A nanobody against a helical face of a bacterial ABM domain

A glycine on an exposed helix was the most distinctive residue of this site, leaving a gap among the side chains around it. It belonged to the target, a bacterial ABM domain-containing protein, and the binder was a nanobody. All structures and outcomes described here were computed predictions, and none was confirmed by experiment.

Target sequence: MLIVTGYMHIDPADLAEFLGALQVLAVATRQRAGNVSYDVAVTDPAAGRLLISERWSDQSALSAHLEAPDTQAFVARWQGRMEGDIRKYDAFNERDLIKR

Starting nanobody: QWQLVESGGGLVQAGGSLRLSCTASGFTVANVDMGWYRQTAGNEREWVAWILPLNIAVYADSVKGRFTISRDNAKNTVYLQMNSLKPEDTAVYYCAALNVDLELPTVDKYWGQGTPVTVSS

Computed backbone of the complex, before any changes:
Amino acid sequence: MLIVTGYMHIDPADLAEFLGALQVLAVATRQRAGNVSYDVAVTDPAAGRLLISERWSDQSALSAHLEAPDTQAFVARWQGRMEGDIRKYDAFNERDLIKR
Amino acid sequence: QWQLVESGGGLVQAGGSLRLSCTASGFTVANVDMGWYRQTAGNEREWVAWILPLNIAVYADSVKGRFTISRDNAKNTVYLQMNSLKPEDTAVYYCAALNVDLELPTVDKYWGQGTPVTVSS
Repeated sequence: MLIVTGYMHIDPADLAEFLGALQVLAVATRQRAGNVSYDVAVTDPAAGRLLISERWSDQSALSAHLEAPDTQAFVARWQGRMEGDIRKYDAFNERDLIKR
Repeated sequence: QWQLVESGGGLVQAGGSLRLSCTASGFTVANVDMGWYRQTAGNEREWVAWILPLNIAVYADSVKGRFTISRDNAKNTVYLQMNSLKPEDTAVYYCAALNVDLELPTVDKYWGQGTPVTVSS
């Protein structure tokens, strides 16, 4: 499993439109084969700071998402207007946080 | 069907205050990103403030500490309280709303007709 997580920054003037566009992409993304979850939250509105958290079954699924026309259109629209510190992790041995 | 009607603009002396109102119809303001913009002749609309769901508010640097955006869900209305007004705040003020329709999908911005504000020195 892949975990993709990190932060994005955007000018606060663009925050509402950026979040709206990202919510549309998120709905489409959650329907994609291999997406386990896709979530975004505003963590510091004054700084235009958002948290993103994604879980993907494998790299092939993540790559297909990154190459999808709607993902590419989103990136093209916001290129140069957003900054990201988003990282990818291989994850193994998924289990409940509390048990056993 | 989404409509926004601004009110509360007028003439005020520098240092004075005004409260702008934006009453919505066709949707409930509680769950919609609402904002204020302003425009002077010959210029693009300038962003002033947003209020997001859960009453999270953000402001342009030029108005921070002087303007407050708020929402009244019972009246389906968003306010812009403008204090310590300066001649530079003279503009037509527009209410804005984002319609995020996840079923279509679309993201559309709606505008009111505007309310003029003049700040005299």

Residues were numbered sequentially along each chain, without an antibody numbering scheme. The glycine was target G20. The nanobody's CDR3 lay along its helix from A16 to V27, while CDR1, CDR2 and framework residue W47 covered the end near target A13 and A16, and CDR2 also reached target P45. Each mutant was made from the current lead, the best design up to that point, and compared with it.

The first mutant, P105->R, replaced a CDR3 proline that rested on target V24. It scored far below the starting design. The calculation could not place it reliably on the target, possibly because a long, charged side chain suited neither the loop's shape nor the nonpolar valine.

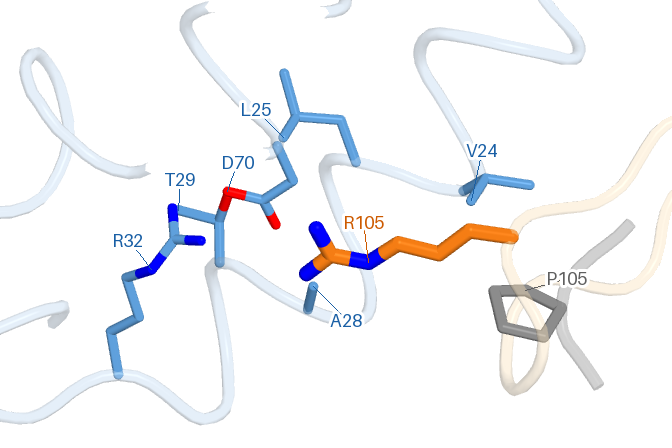
P105->R is overlaid on the earlier pose near target V24 and A28, with the old side chain gray, the new one orange and target residues blue. Only one of the repeated predictions is pictured each time, with dashes for its possible hydrogen bonds; only those that persist from model to model count as bonds in the text.

V107->I lengthened the CDR3 valine that lay over target G20. This mutant was predicted to bind better and became the current lead. I107 kept the glycine contact and also reached target A21 and V24. The extra carbon probably filled more of the space above the glycine while preserving valine's branched, nonpolar character.

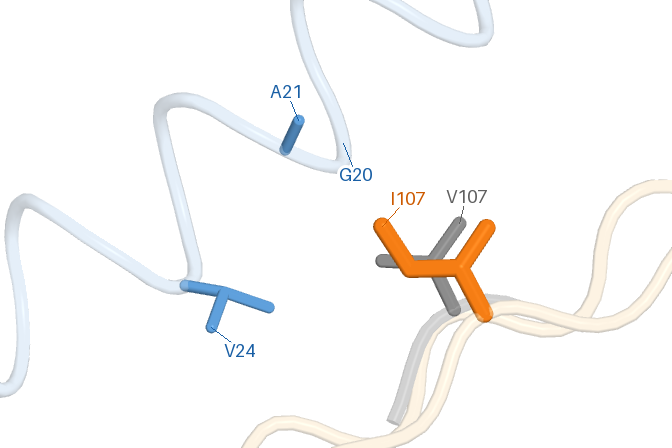
V107->I is shown with target G20, A21 and V24.

I107->P put a ring in place of the isoleucine spanning target G20, A21 and V24. Computed binding went down sharply, and no dependable binding mode emerged. Proline has a shorter reach and no backbone NH, so it may have both uncovered the patch and distorted CDR3.

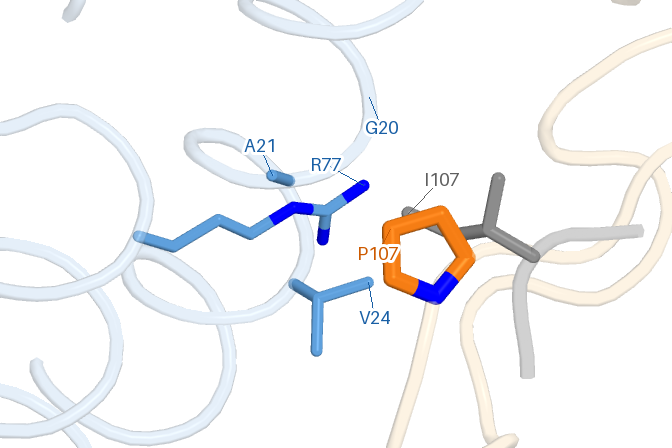
I107->P is shown with target G20, A21, V24 and R77.

N55->D + L102->P altered a CDR2 asparagine with no lasting target contact and a CDR3 leucine that lay against target Q23, V24 and V27. The pair was strongly disfavored by the calculation, which left its position on the target uncertain. Losing the leucine's broad contact was a plausible cause, although the new charge at 55 was not tested separately.

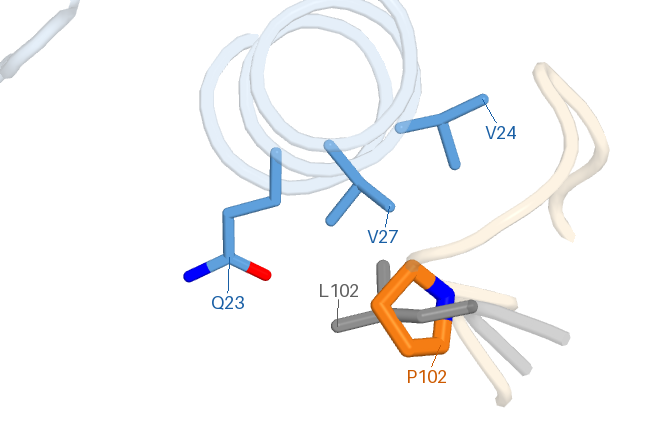
L102->P is overlaid on the earlier pose beside target Q23, V24 and V27.

In I107->T, threonine took over from the isoleucine covering target G20, A21 and V24. The mutant came out far behind in the prediction and had no well-defined placement. Threonine branches like valine and isoleucine but carries a hydroxyl, which this nonpolar patch probably could not satisfy.

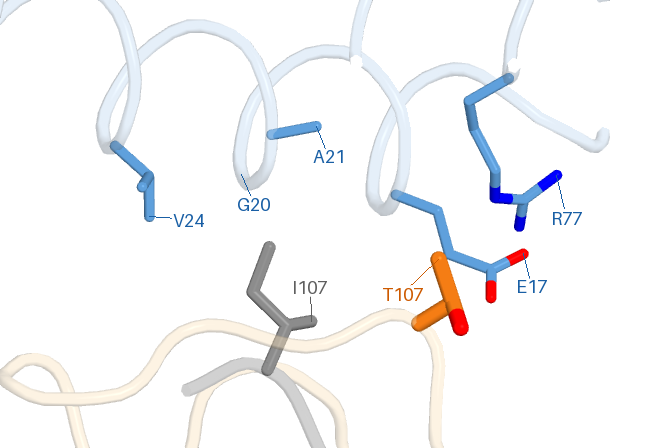
I107->T is overlaid on the earlier pose near target G20, A21 and V24.

L98->R + V100->P changed two CDR3 residues, a leucine touching target A16 and E17 and a valine touching G20. It was predicted to bind much worse, with no trustworthy model of the complex. Arginine can pair with glutamate, but here it may have crowded a close contact, or the proline may have bent the loop.

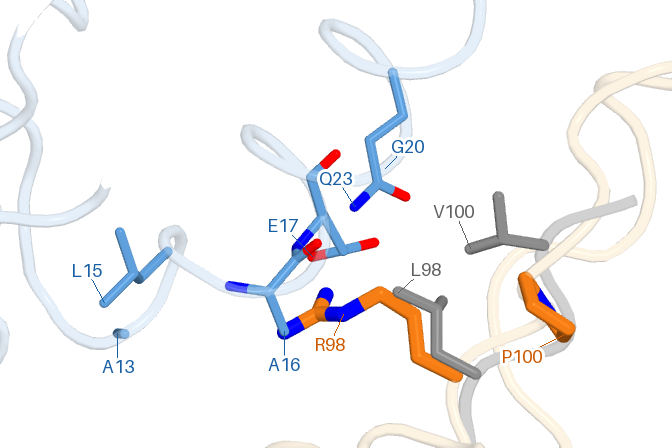
L98->R + V100->P is overlaid on the earlier pose near target A16, E17 and G20.

P105->V exchanged the proline on target V24 for a nonpolar residue of similar size. It scored far below the current lead, and its docking was unresolved. Nonpolar character alone was apparently insufficient, which suggested that the proline ring helped shape CDR3 in this design.

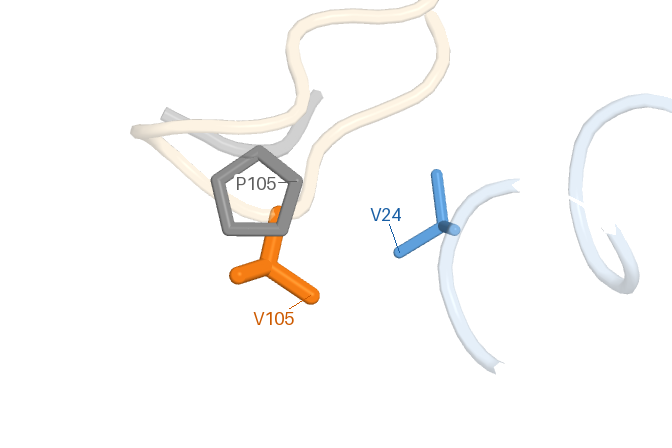
P105->V is shown with target V24.

I56->T + A57->V + L98->V involved two loops. In CDR2, I56 leaned on target P45 and A57 only grazed it, while L98 in CDR3 met target A16 and E17. Computed binding fell steeply, and no reliable arrangement was found. Shortening two nonpolar contact residues could have loosened the fit, but the three effects could not be separated.

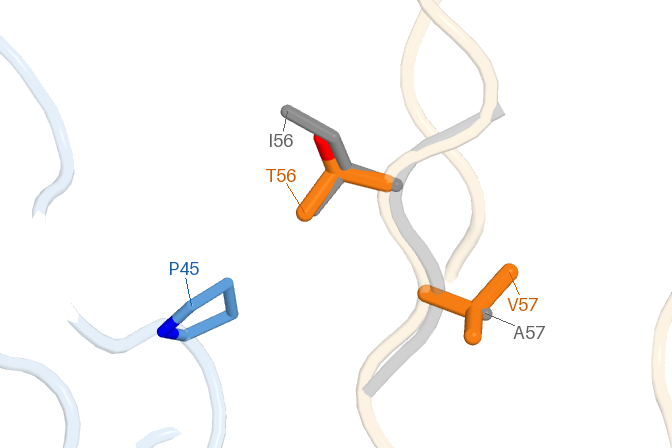
I56->T + A57->V is overlaid on the earlier pose beside target P45.

P105->L placed a longer nonpolar side chain where proline met target V24. The calculation strongly disfavored it and gave no convincing complex. Leucine may have freed the loop more than the rest of this interface could compensate for.

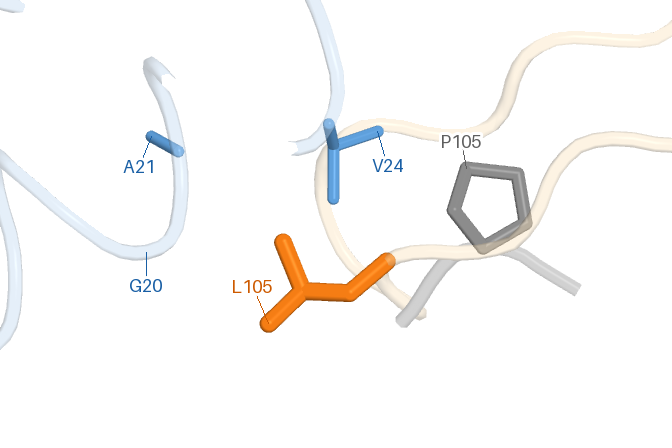
P105->L is shown with target G20, A21 and V24.

D33->F + P105->L combined that replacement of the proline on target V24 with a change to the CDR1 aspartate on target A16. This mutant came out ahead in the prediction and became the current lead, retaining I107. F33 touched target A16 and L19, and L105 touched V24 and V27, although the hydrogen bond from binder W50 to the target A13 backbone was lost. Since P105->L alone had fared badly, F33 made the difference, probably by replacing a charge with an aromatic ring against nonpolar surface. Whether leucine was any better than proline once F33 was present remained untested.

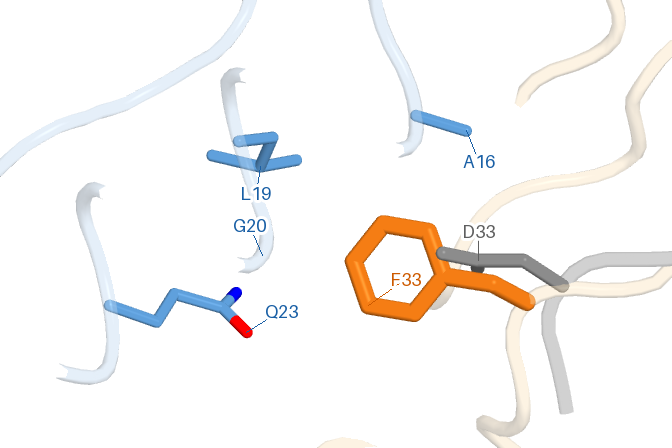
D33->F is shown with target A16, L19, G20 and Q23.

I56->D + K109->L replaced the CDR2 isoleucine on target P45 and the CDR3 lysine that formed a salt bridge with target E17. It was predicted to bind much worse. D56 still touched P45, but L109 made no consistent contact, and binder L98 also lost touch with E17. The broken charge pair and a carboxylate against the proline ring were both plausible costs.

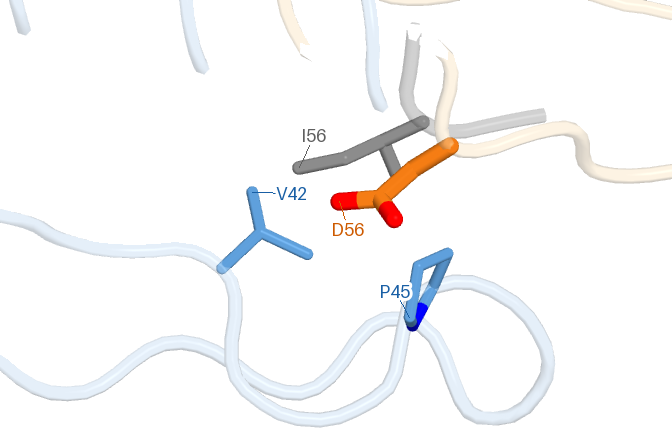
I56->D is shown with target V42 and P45.

V100->H substituted histidine for the CDR3 valine over target G20. The mutant scored far below the current lead. H100 still touched the glycine, and binder W50 regained its hydrogen bond to target A13, so the contacts did not explain the drop. A larger, polar ring may have fitted poorly so near the helix backbone.

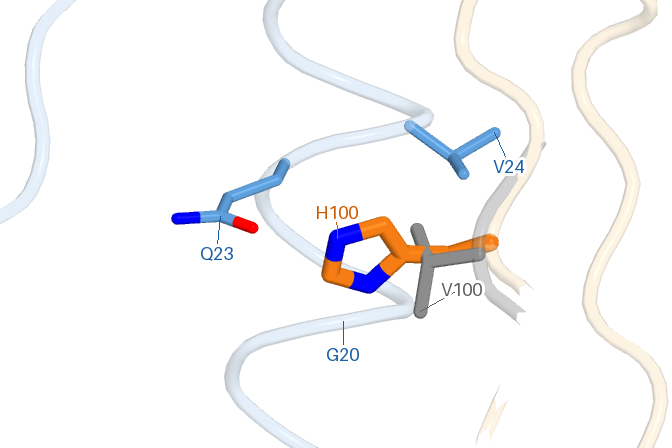
V100->H is shown with target G20, Q23 and V24.

I56->E + V58->Y + L102->V changed the isoleucine on target P45, the valine on P12 and P45, and the leucine on Q23, V24 and V27. Computed binding went down by a wide margin. Y58 met target L15 and P45, but E56 merely brushed V42, and V102 kept only V27. Binder L52 also parted from target L15 and A16, and binder L105 from V27. The combination seemed to loosen both ends of the interface.

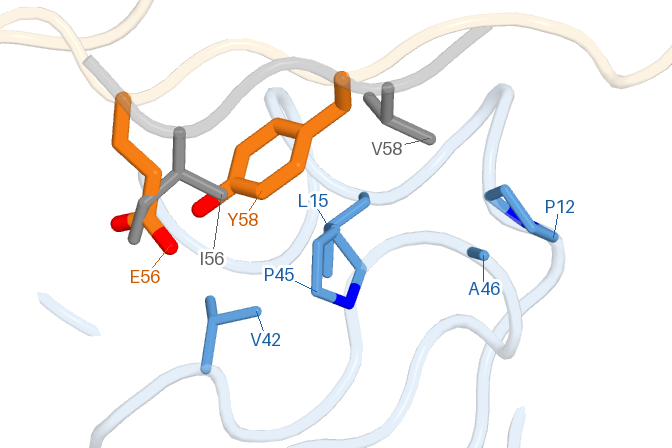
I56->E + V58->Y is shown with target P12, L15, V42 and P45.

L105->V + T106->N + I107->L rewrote a stretch of CDR3 in which L105 touched target V24 and V27, T106 skimmed V24, and I107 covered G20, A21 and V24. It came out far behind in the prediction. N106 stayed marginal, V105 fell short of V27 and L107 lost V24, although the hydrogen bond from binder W50 to target A13 returned. Thinner coverage of the two target valines was the likely reason.

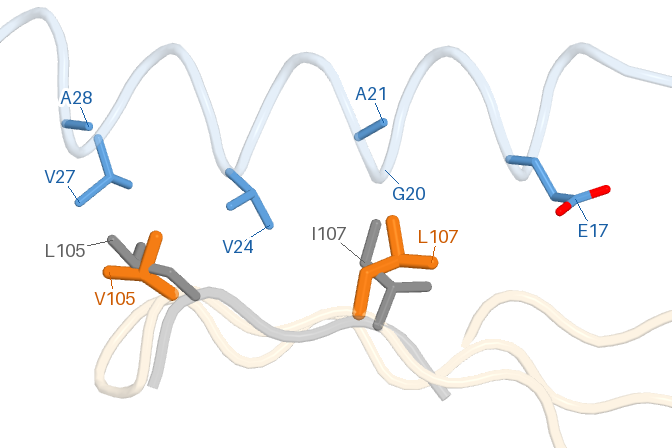
L105->V + I107->L is shown with target G20, A21, V24 and V27.

F33->W + K109->T exchanged the phenylalanine on target A16 and L19 and the lysine paired with target E17. It was heavily disfavored by the calculation and could not be positioned with confidence. Tryptophan may have been too bulky, and threonine could not form the salt bridge; either might have accounted for the result.

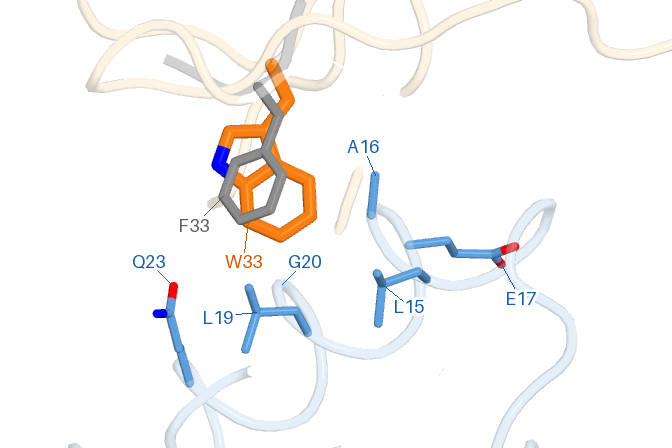
F33->W is shown with target A16, E17, L19 and G20.

M34->L + P53->D + A57->T changed a CDR1 methionine and a CDR2 proline, neither in regular contact with the target, and the alanine that grazed target P45. The mutant scored above the current lead and took its place. D53 formed a hydrogen bond with target Q23, while L34 stayed out of contact and T57 still only grazed P45. The new bond was the most visible explanation, though effects of the other replacements on loop shape could not be excluded.

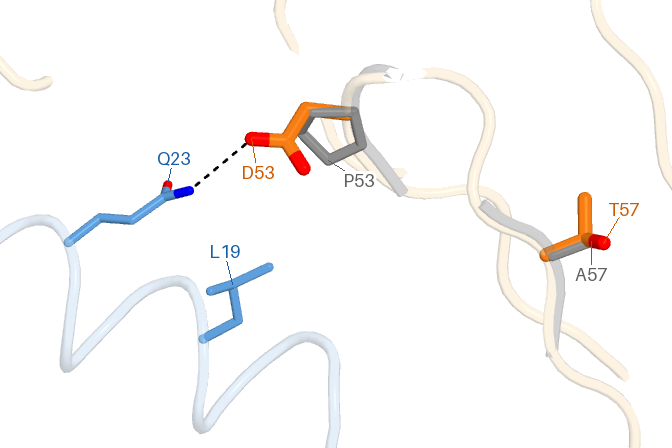
P53->D + A57->T is shown with target L19 and Q23.

That mutant was the best design overall. It carried D33->F + M34->L + P53->D + A57->T + P105->L + V107->I and was predicted to bind far better than the starting nanobody. Its interface was modelled with confidence and included the hydrogen bond from binder W50 to the target A13 backbone.

Final nanobody: QWQLVESGGGLVQAGGSLRLSCTASGFTVANVFLGWYRQTAGNEREWVAWILDLNITVYADSVKGRFTISRDNAKNTVYLQMNSLKPEDTAVYYCAALNVDLELLTIDKYWGQGTPVTVSS

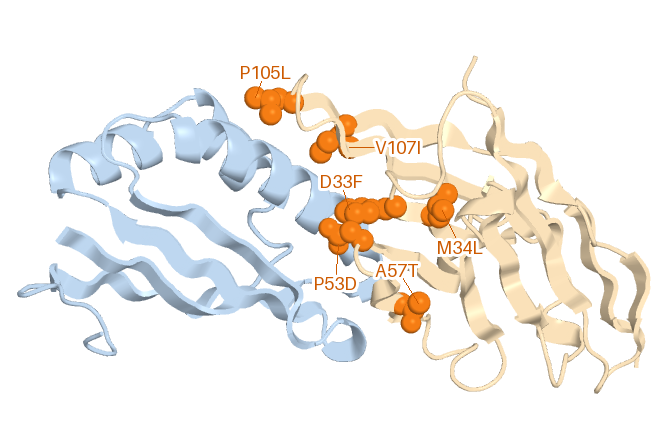
The final complex is shown with the target pale blue, the binder pale orange and side chains that differ from the start as orange spheres.

Taken together, the predictions favored close-fitting nonpolar cover along the target helix. Binder V100 and I107 lay over target G20, with isoleucine preferred to valine, threonine or proline at 107. Leucines at binder 102 and 105 reached target V24 and V27, although L105 was accepted only alongside F33, whose ring covered target A16 and L19. Binder W47, W50, L52 and L98 enclosed the start of the helix, and I56 and V58 supplied nonpolar contact with target P45; the two tryptophans and L52 were never varied.

The favored designs placed charge where a polar partner was available, with binder K109 at target E17 and binder D53 at target Q23, though neither position was tested alone. The predictions argued against polar side chains over target G20, new prolines at CDR3 contact positions, and combinations that shortened the contact leucines, made binder position 56 polar or removed the lysine at 109.